# A minibinder on the N-terminal helix of acyl-CoA thioesterase

The starting design was a 63-residue helical minibinder that laid its second and third helices against the N-terminal helix of an acyl-CoA thioesterase. All structures and binding effects here were inferred by computation, not observed.

Target: MNLWFRMIRVIIRALLGRKLDPLGLSVVHFRVWPHDLDVNMHMNNGRYLTLMDLGRLDLMIRTGMGRLLLRERWMPIAASAMIRFRKPLLPFQRFRLETRVLCWDEKWFFLEQKLVQGDRTVSVALLKGCMRVSGGHVPPSDIFEKVTGRAHPAPEMPETVQRWVEAEDAVKEQV

Starting design: YSEYEVYVDKLRRLLREFRSTGNPDDVVEAVVDFLENAKDYLSDDEYLSLVFEVIAKVVEFRN

Backbone model:
Amino acid sequence: MNLWFRMIRVIIRALLGRKLDPLGLSVVHFRVWPHDLDVNMHMNNGRYLTLMDLGRLDLMIRTGMGRLLLRERWMPIAASAMIRFRKPLLPFQRFRLETRVLCWDEKWFFLEQKLVQGDRTVSVALLKGCMRVSGGHVPPSDIFEKVTGRAHPAPEMPETVQRWVEAEDAVKEQV
Amino acid sequence: YSEYEVYVDKLRRLLREFRSTGNPDDVVEAVVDFLENAKDYLSDDEYLSLVFEVIAKVVEFRN
């Protein structure tokens, strides 16, 4: 099944699925197909990021955030990602992609995405994103309030995210 | 009747058949199989229109 039909499957399943709490866990199931492979017969590293886009799509649809983005014409931006590859994914292996919001600040959402087989985490990613509008961005607290109808305090930023933000700021200043 | 309109009618009937089931996974697989089967019979523009129609009707189906 090519990437186009994977995306369609994710969209249809999310539209028909149960609603998800905005801080809940999105789970999407995949299998490694031959066109996912690199020359070493492992899943191509770039394909991980493509599949991770689908996990965020499921989360946005099932939380109601996707409908809000379309209505308000907000543009979701993935500004930065870090991925750690722990174990290669081999042909025809099944795995699940877990996606959740960890925390936010005044501008950025921080998400965690894991590829998991059974009880073993195969890869972990952190993603930094925001919602853009003409002339700026939409604060995550406002987005969360619009989706839920209630104000929510941001979860405490984990130390891993804090250290990643510091490293990213150093890279940004080198240009 | 265009080929596109034939497929829209097929989609309508497909979703009607599944309305009494309680299993969304069966609906997902049926809809994906339907789209996969339609691809070779429609132009690229018609196929894209069918995909958007599927999304719209799935939203209606769930309501």
């Amino acid at each position: 099944m090519n990437l186009w039909f994977r995306m369609i499957r994710v969209i249809i399943r999310a539209l028909l699925g149960r609603k998800l709490d905005p801080l809940g866990l999105s789970v999407v199931h995949f299998r490694v197909w031959p066109h996912d492979l690199d020359v070493n017969m492992h899943m191509n590293n770039g394909r991980y990021l493509t599949l991770m886009d689908l996990g965020r799509l499921d989360l946005m649809i099932r939380t109601g955030m996707g409908r809000l983005l379309l209505r308000e014409r907000w543009m979701p931006i993935a500004a930065s990602a870090m991925i750690r590859f722990r174990k290669p994914l081999l042909p025809f292996q099944r795995f699940r992609l877990e996606t959740r919001v960890l925390c936010w600040d005044e501008k950025w959402f921080f998400l965690e995405q894991k590829l998991v087989q059974g009880d073993r985490t195969v890869s972990v990613a952190l993603l930094k994103g925001c919602m853009r509008v003409s002339g700026g961005h939409v604060p995550p607290s406002d987005i969360f309030e619009k989706v839920t109808g209630r104000a929510h305090p941001a979860p405490e930023m984990p130390e891993t995210v804090q250290r990643w933000v510091e490293a990213e700021d150093a890279v940004k200043e080198q240009v | 009747y265009s080929e596109y309109e034939v497929y829209v009618d097929k989609l309508r009937r497909l979703l009607r058949e599944f309305r009494s089931t309680g299993n969304p996974d069966d609906v997902v697989e049926a809809v994906v199989d339907f789209l996969e089967n339609a691809k070779d019979y429609l132009s690229d523009d018609e196929y894209l229109s069918l995909v958007f129609e599927v999304i719209a009707k799935v939203v209606e189906f769930r309501n």

The target offered a hydrophobic stripe of W4, F5, I8, I12, L15 and L16, bordered by R9 and R13. The binder's helix 2 set valines against the stripe and formed salt bridges from D25 and E29 to the arginines. Helix 3 reached W4 at one end and covered L15 and L16 at the other. Each step edited the running best, initially this design.

## The charged border

In step 1, the E29→N/R62→Q variant was predicted to bind far more weakly than the running best, and it could not be placed reliably on the target. The binder's E29 had paired with target R9, a salt bridge that neutral asparagine cannot make. Binder R62, ending helix 3, had hydrogen-bonded to the backbone of target L15, though close to the like-charged K19 and R67. Any relief of that repulsion apparently did not cover the losses.

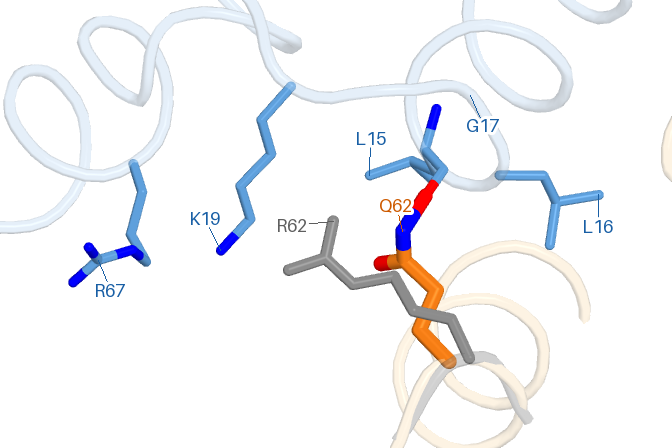
R62→Q near target L15, K19 and R67, with the old side chain gray, the new one orange and target residues blue. In every panel, a dashed line is a polar contact in that particular model; the description keeps to bonds found in a majority of the models.

With V28→D/L35→I in step 2, predicted binding suffered badly and the binder's position became uncertain. On helix 2, V28 had rested against target I12 and R13, and L35 against I8. Aspartate might seem a partner for R13, but it would also put a charge beside hydrophobic I12, which was plausibly the greater effect.

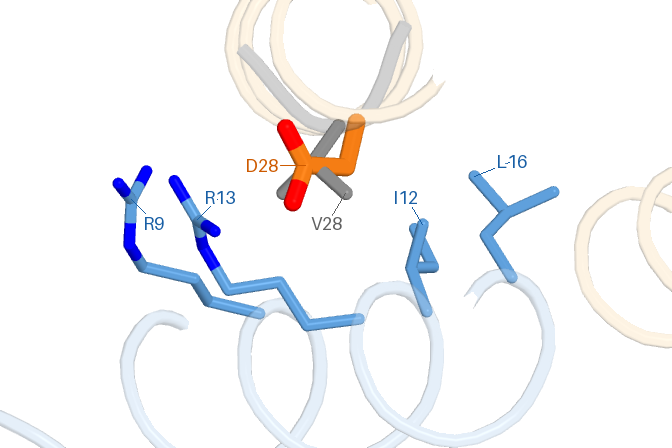
V28→D beside target R9, I12 and R13.

Versus the running best, step 3's V32→F/E36→S bound far worse in the model, with no dependable placement. The binder's V32 had lain against target R9, and E36 against F5. Phenylalanine may have been too large for the first site, while serine would offer little surface at the second.

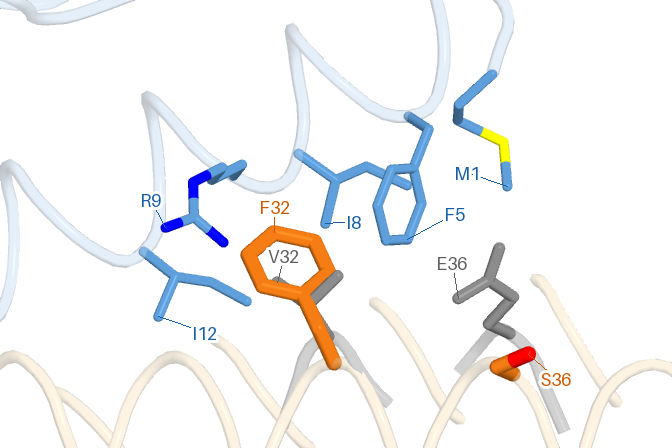
V32→F/E36→S near target F5, I8 and R9.

## The stripe around I12

Once V28→T/I55→F was made in step 4, the binder was expected to grip more tightly than the running best. Threonine, shaped like valine but carrying a hydroxyl, kept the contacts with target I12 and R13. On helix 3, I55 had only grazed target I11 and L15, whereas F55 lay against I11, I12 and L15. Binder V54 also gained I12, while L35 loosened from I8. The ring probably filled underused space, although its share was not isolated. Both edits were carried forward.

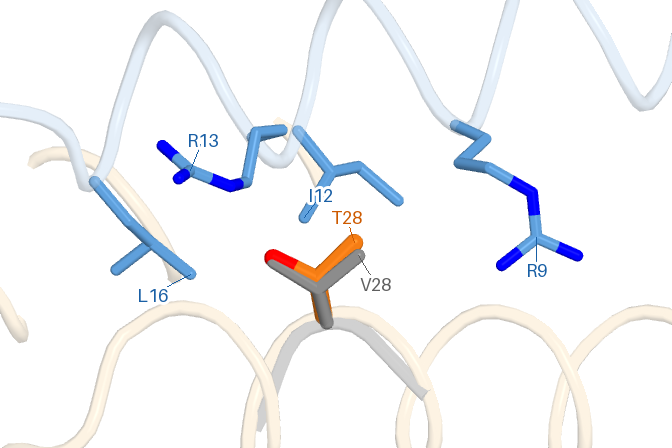
V28→T beside target I12 and R13.

In step 5, D25→P/L35→M pushed computed binding sharply downward. Proline gave up the salt bridge to target R13 and found no lasting contact in return. L35 had brushed target F5, I8 and I12, but methionine brushed only F5. Binder V51 and V54 also lost I8 and I12, suggesting that the disturbance reached helix 3.

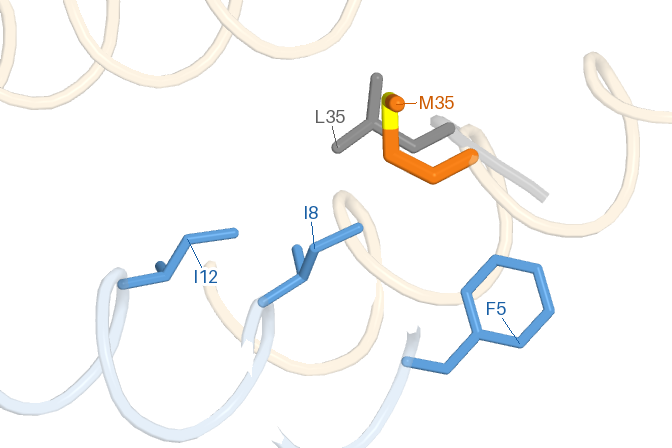
L35→M near target F5, I8 and I12.

Predicted affinity after T28→F/V58→P, step 6, stood far below that of the running best, and no trustworthy arrangement emerged. T28 had fitted against target I12 and R13, where a ring might crowd the interface. V58 had covered target I12, L15 and L16, and proline, lacking a backbone NH, could have distorted helix 3 there.

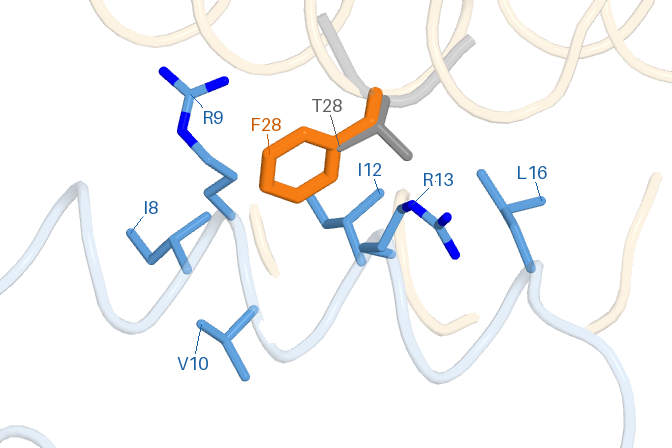
T28→F near target I12 and R13, with the variant overlaid on the earlier design's pose.

The D25→V/V31→E variant of step 7 was expected to bind much more weakly than the running best, and its position was unresolved. Valine could not replace D25's salt bridge with target R13, and glutamate brought a charge to where V31 had met target I12. Each edit mismatched its partner's chemistry, so either could have been responsible.

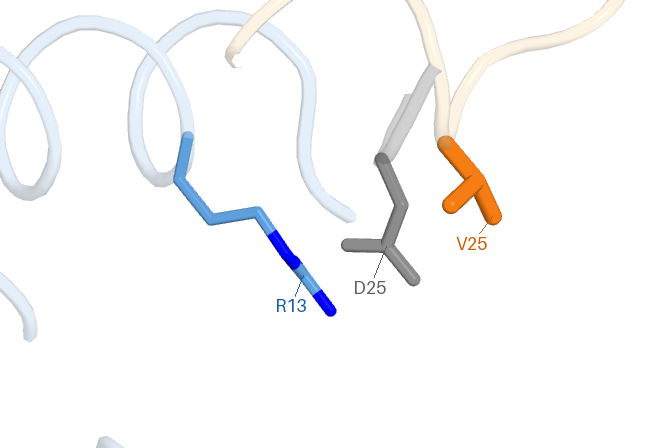
D25→V near target R13, with the variant overlaid on the earlier design's pose.

## The F5 end and the sites beyond it

With E36→R/Y47→F in step 8, predicted binding improved. On helix 2, R36 lay against target F5 as glutamate had, despite bringing a like charge near target R9. On helix 3, Y47 had contacted target W4, whereas F47 contacted F5. Shedding the hydroxyl may have let the ring settle against that hydrophobic neighbour. The pair became part of the running best.

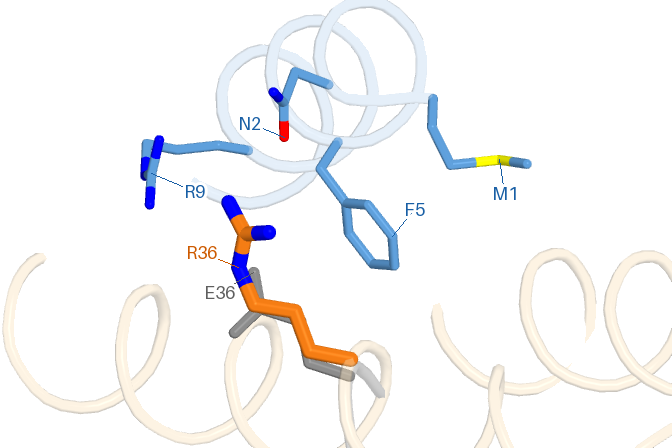
E36→R beside target F5 and R9.

Versus that design, step 9's T28→Y/R36→I was modelled to bind far worse, without a credible placement. T28 had by then nestled among target R9, I12 and R13, and tyrosine, like phenylalanine earlier, was probably too bulky. Isoleucine also replaced the long side chain that had lain against target F5.

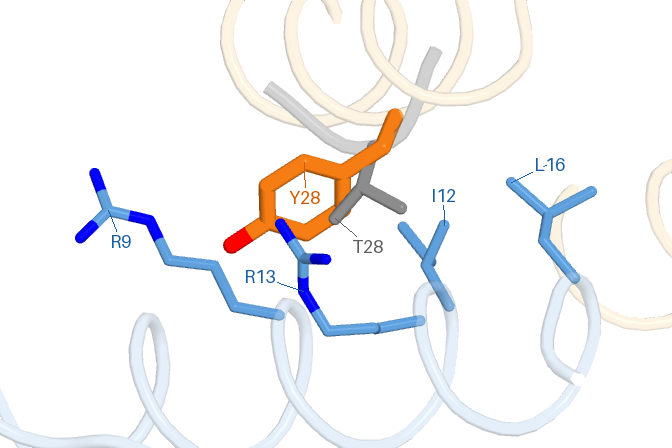
T28→Y among target R9, I12 and R13.

Once F47→Q/F55→Y was made in step 10, the predicted grip was far looser than the running best's. Polar Q47 made no persistent contact where phenylalanine had met target F5. Y55 kept target I11 and L15 but lost I12, and binder V51 lost I8. Both edits added polarity facing the hydrophobic stripe, a likely source of the decline.

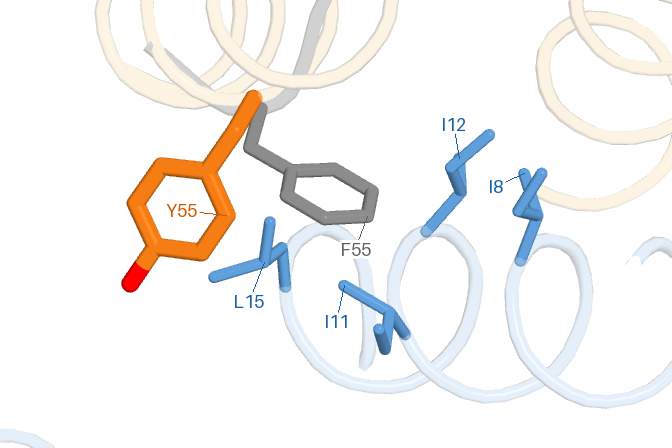
F55→Y near target I11, I12 and L15.

In step 11, E3→Y/A56→R left computed binding about where it was. Neither position 3, on helix 1, nor position 56, on helix 3, engaged the target consistently before or after, which probably explained the indifference. The edits were not kept.

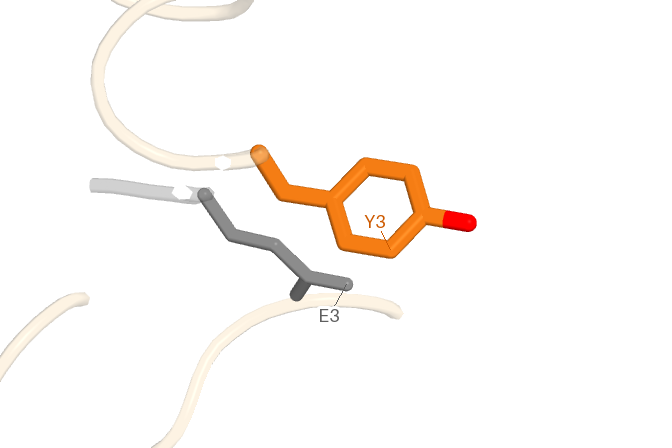
E3→Y, with no target residue near enough to be drawn.

Expected affinity after T28→V/R36→L, step 12, stood below that of the running best. Valine kept target I12 and R13 but lost R9, and binder P24 slipped off target L16. Leucine still met F5 and removed the like charge near R9, yet the pair lost ground. A polar group may suit one or both sites beside the arginines.

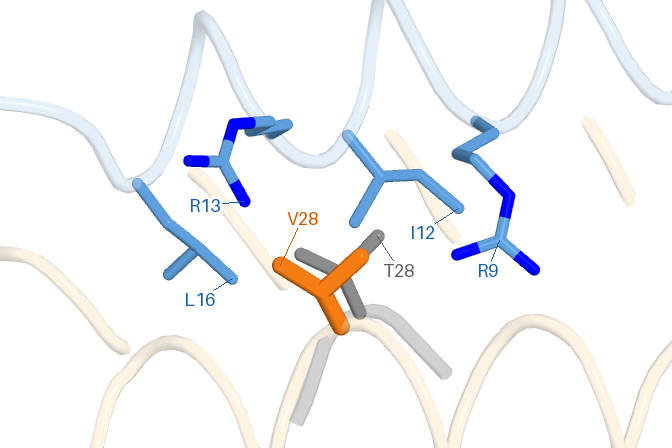
T28→V near target R9, I12 and R13.

## The L16 edge and the central contacts

Step 13's P24→N/V27→I variant was predicted to bind on par with the running best. Both positions, early in helix 2, stayed against target L16, and N24 added a hydrogen bond to its backbone. Such a bond may gain little at an edge where water competes for it. The running best was unchanged.

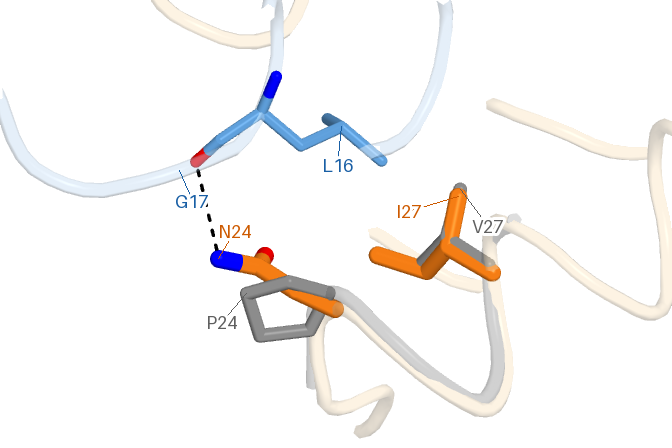
P24→N/V27→I beside target L16 and G17.

With V32→L/F47→Y in step 14, modelled binding suffered. L32 kept target R9 and added I8, and binder L48 gained W4. However, Y47 only skimmed target W4 and F5, where F47 had sat firmly on F5, and T28 lost R9. The weakened ring contact may have outweighed the additions.

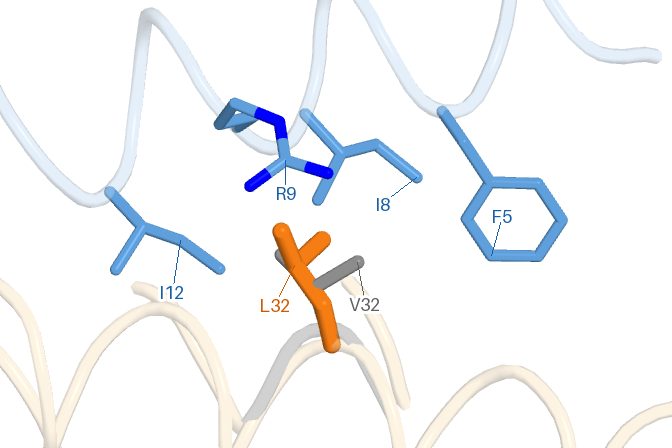
V32→L near target I8 and R9.

Versus the running best, step 15's T28→I/L35→K was computed to bind far worse, and the model could not settle on a placement. Isoleucine added bulk where T28 had met target R9, I12 and R13. L35 had only lightly touched target F5, I8 and I12, but a lysine charge facing those hydrophobic residues could still be costly.

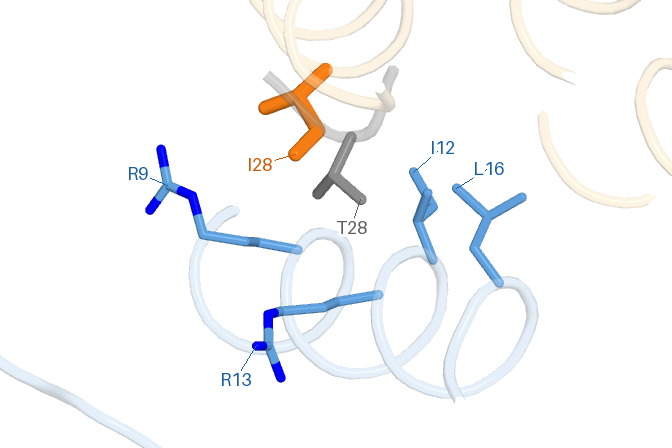
T28→I near target R9, I12 and R13, with the variant overlaid on the earlier design's pose.

Once V31→W/K39→Y was made in step 16, the binder was expected to hold the target far more loosely than the running best did. W31 still contacted target I12, and Y39 lay against F5, which lysine had merely brushed along with M1. Binder P24 lost L16. These contacts hardly explained so large a drop, though tryptophan may have strained a valine-sized space.

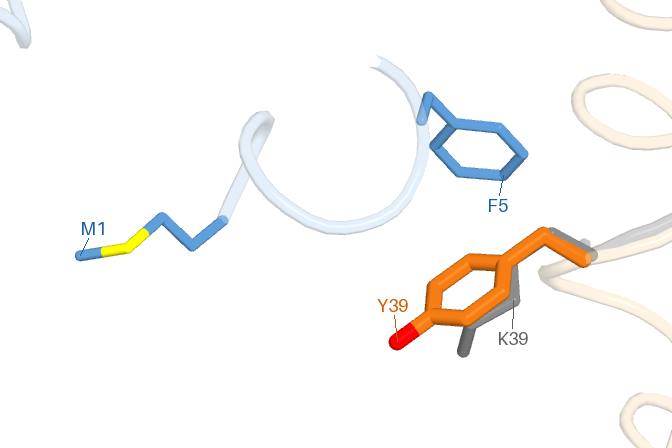
K39→Y near target M1 and F5.

In step 17, P24→N/R36→E moved predicted binding essentially nowhere, and it was not kept. N24 again hydrogen-bonded to the backbone of target L16. E36 stayed on F5 without the like charge near R9, while T28 lost R9. This suggested that arginine was dispensable at 36 and that F47 had mattered more in step 8.

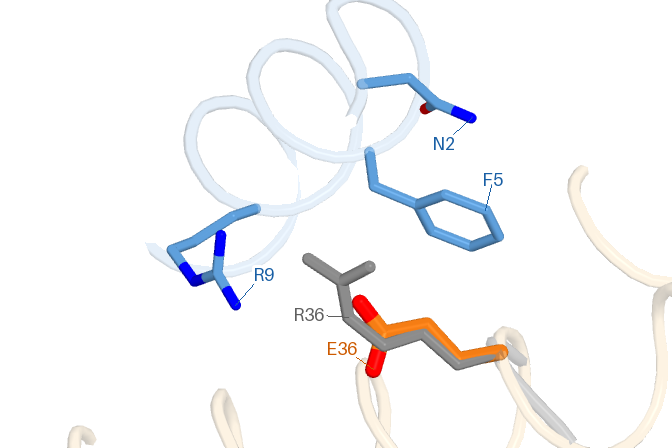
R36→E beside target F5 and R9.

Computed affinity after F47→Y/V58→A, step 18, stood far below that of the running best. Y47 again only skimmed target W4 and F5. Alanine kept target L15 and L16 but no longer reached I12, and T28 lost R9. The drop exceeded that of step 14, which also carried Y47, hinting that shrinking V58 left a costly gap.

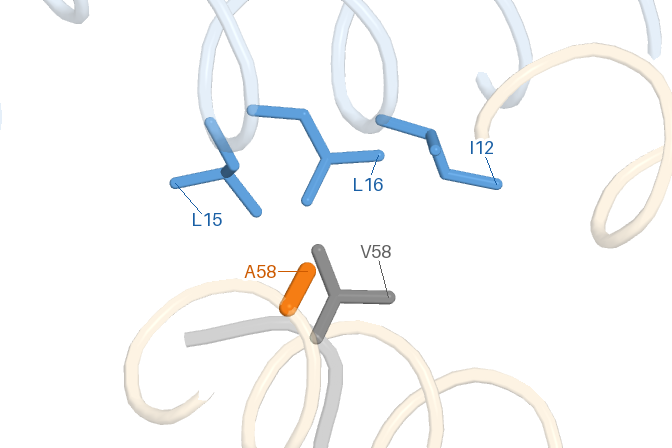
V58→A near target I12, L15 and L16.

In step 19, the V31→T/F55→M variant was predicted to bind more weakly than the running best. T31 only grazed target I12, and M55 kept I11 and L15 but lost I12. Binder F47 gained W4, which apparently did not make up for uncovering I12 from both helices.

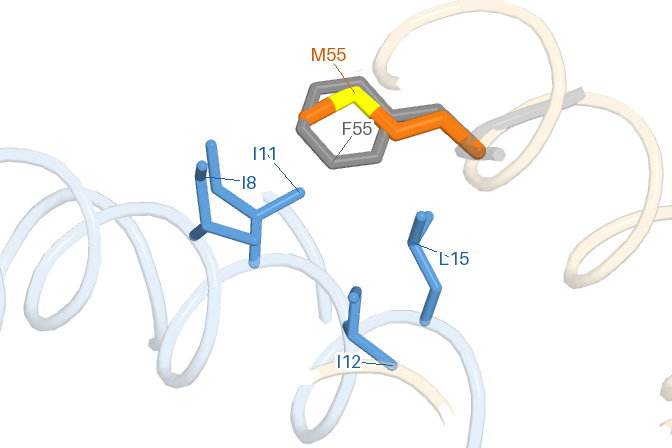
F55→M near target I11, I12 and L15.

## What the target wants

The best design overall came from step 8. It carried V28→T/E36→R/Y47→F/I55→F and was predicted to bind far better than the start, with a confidently modelled interface.

Final design: YSEYEVYVDKLRRLLREFRSTGNPDDVTEAVVDFLRNAKDYLSDDEFLSLVFEVFAKVVEFRN

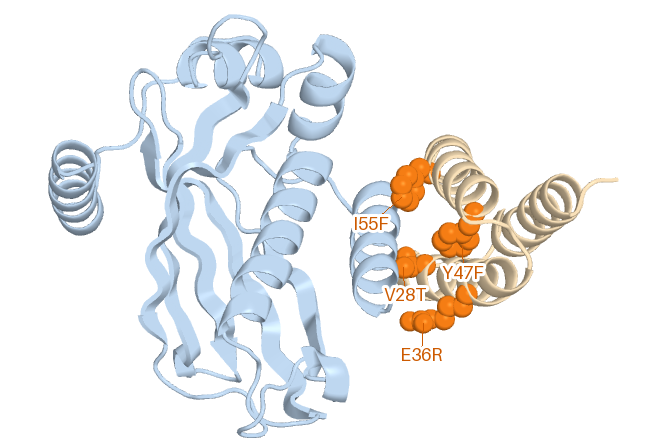
The final complex, with the target pale blue, the binder pale orange and side chains that differ from the start as orange spheres.

The predictions favored close hydrophobic cover of the target's stripe, especially I12. On the binder, that meant phenylalanine at 55 across I11, I12 and L15, valines at 31, 54 and 58 around I12, and phenylalanine at 47 against F5. Along the border, they favored acidic D25 and E29 opposite R13 and R9, small side chains at 28 and 32, and R62 reaching the backbone of L15. Position 36 accepted a long side chain of either charge, and positions 24 and 27 tolerated modest changes beside L16.

The predictions disfavored bulk at 28, 31 or 32, charges facing the stripe, polar groups at 47 or 55, proline or alanine at 58, and loss of the salt bridges. Because every edit came paired with another, these preferences remain inferences about the individual positions.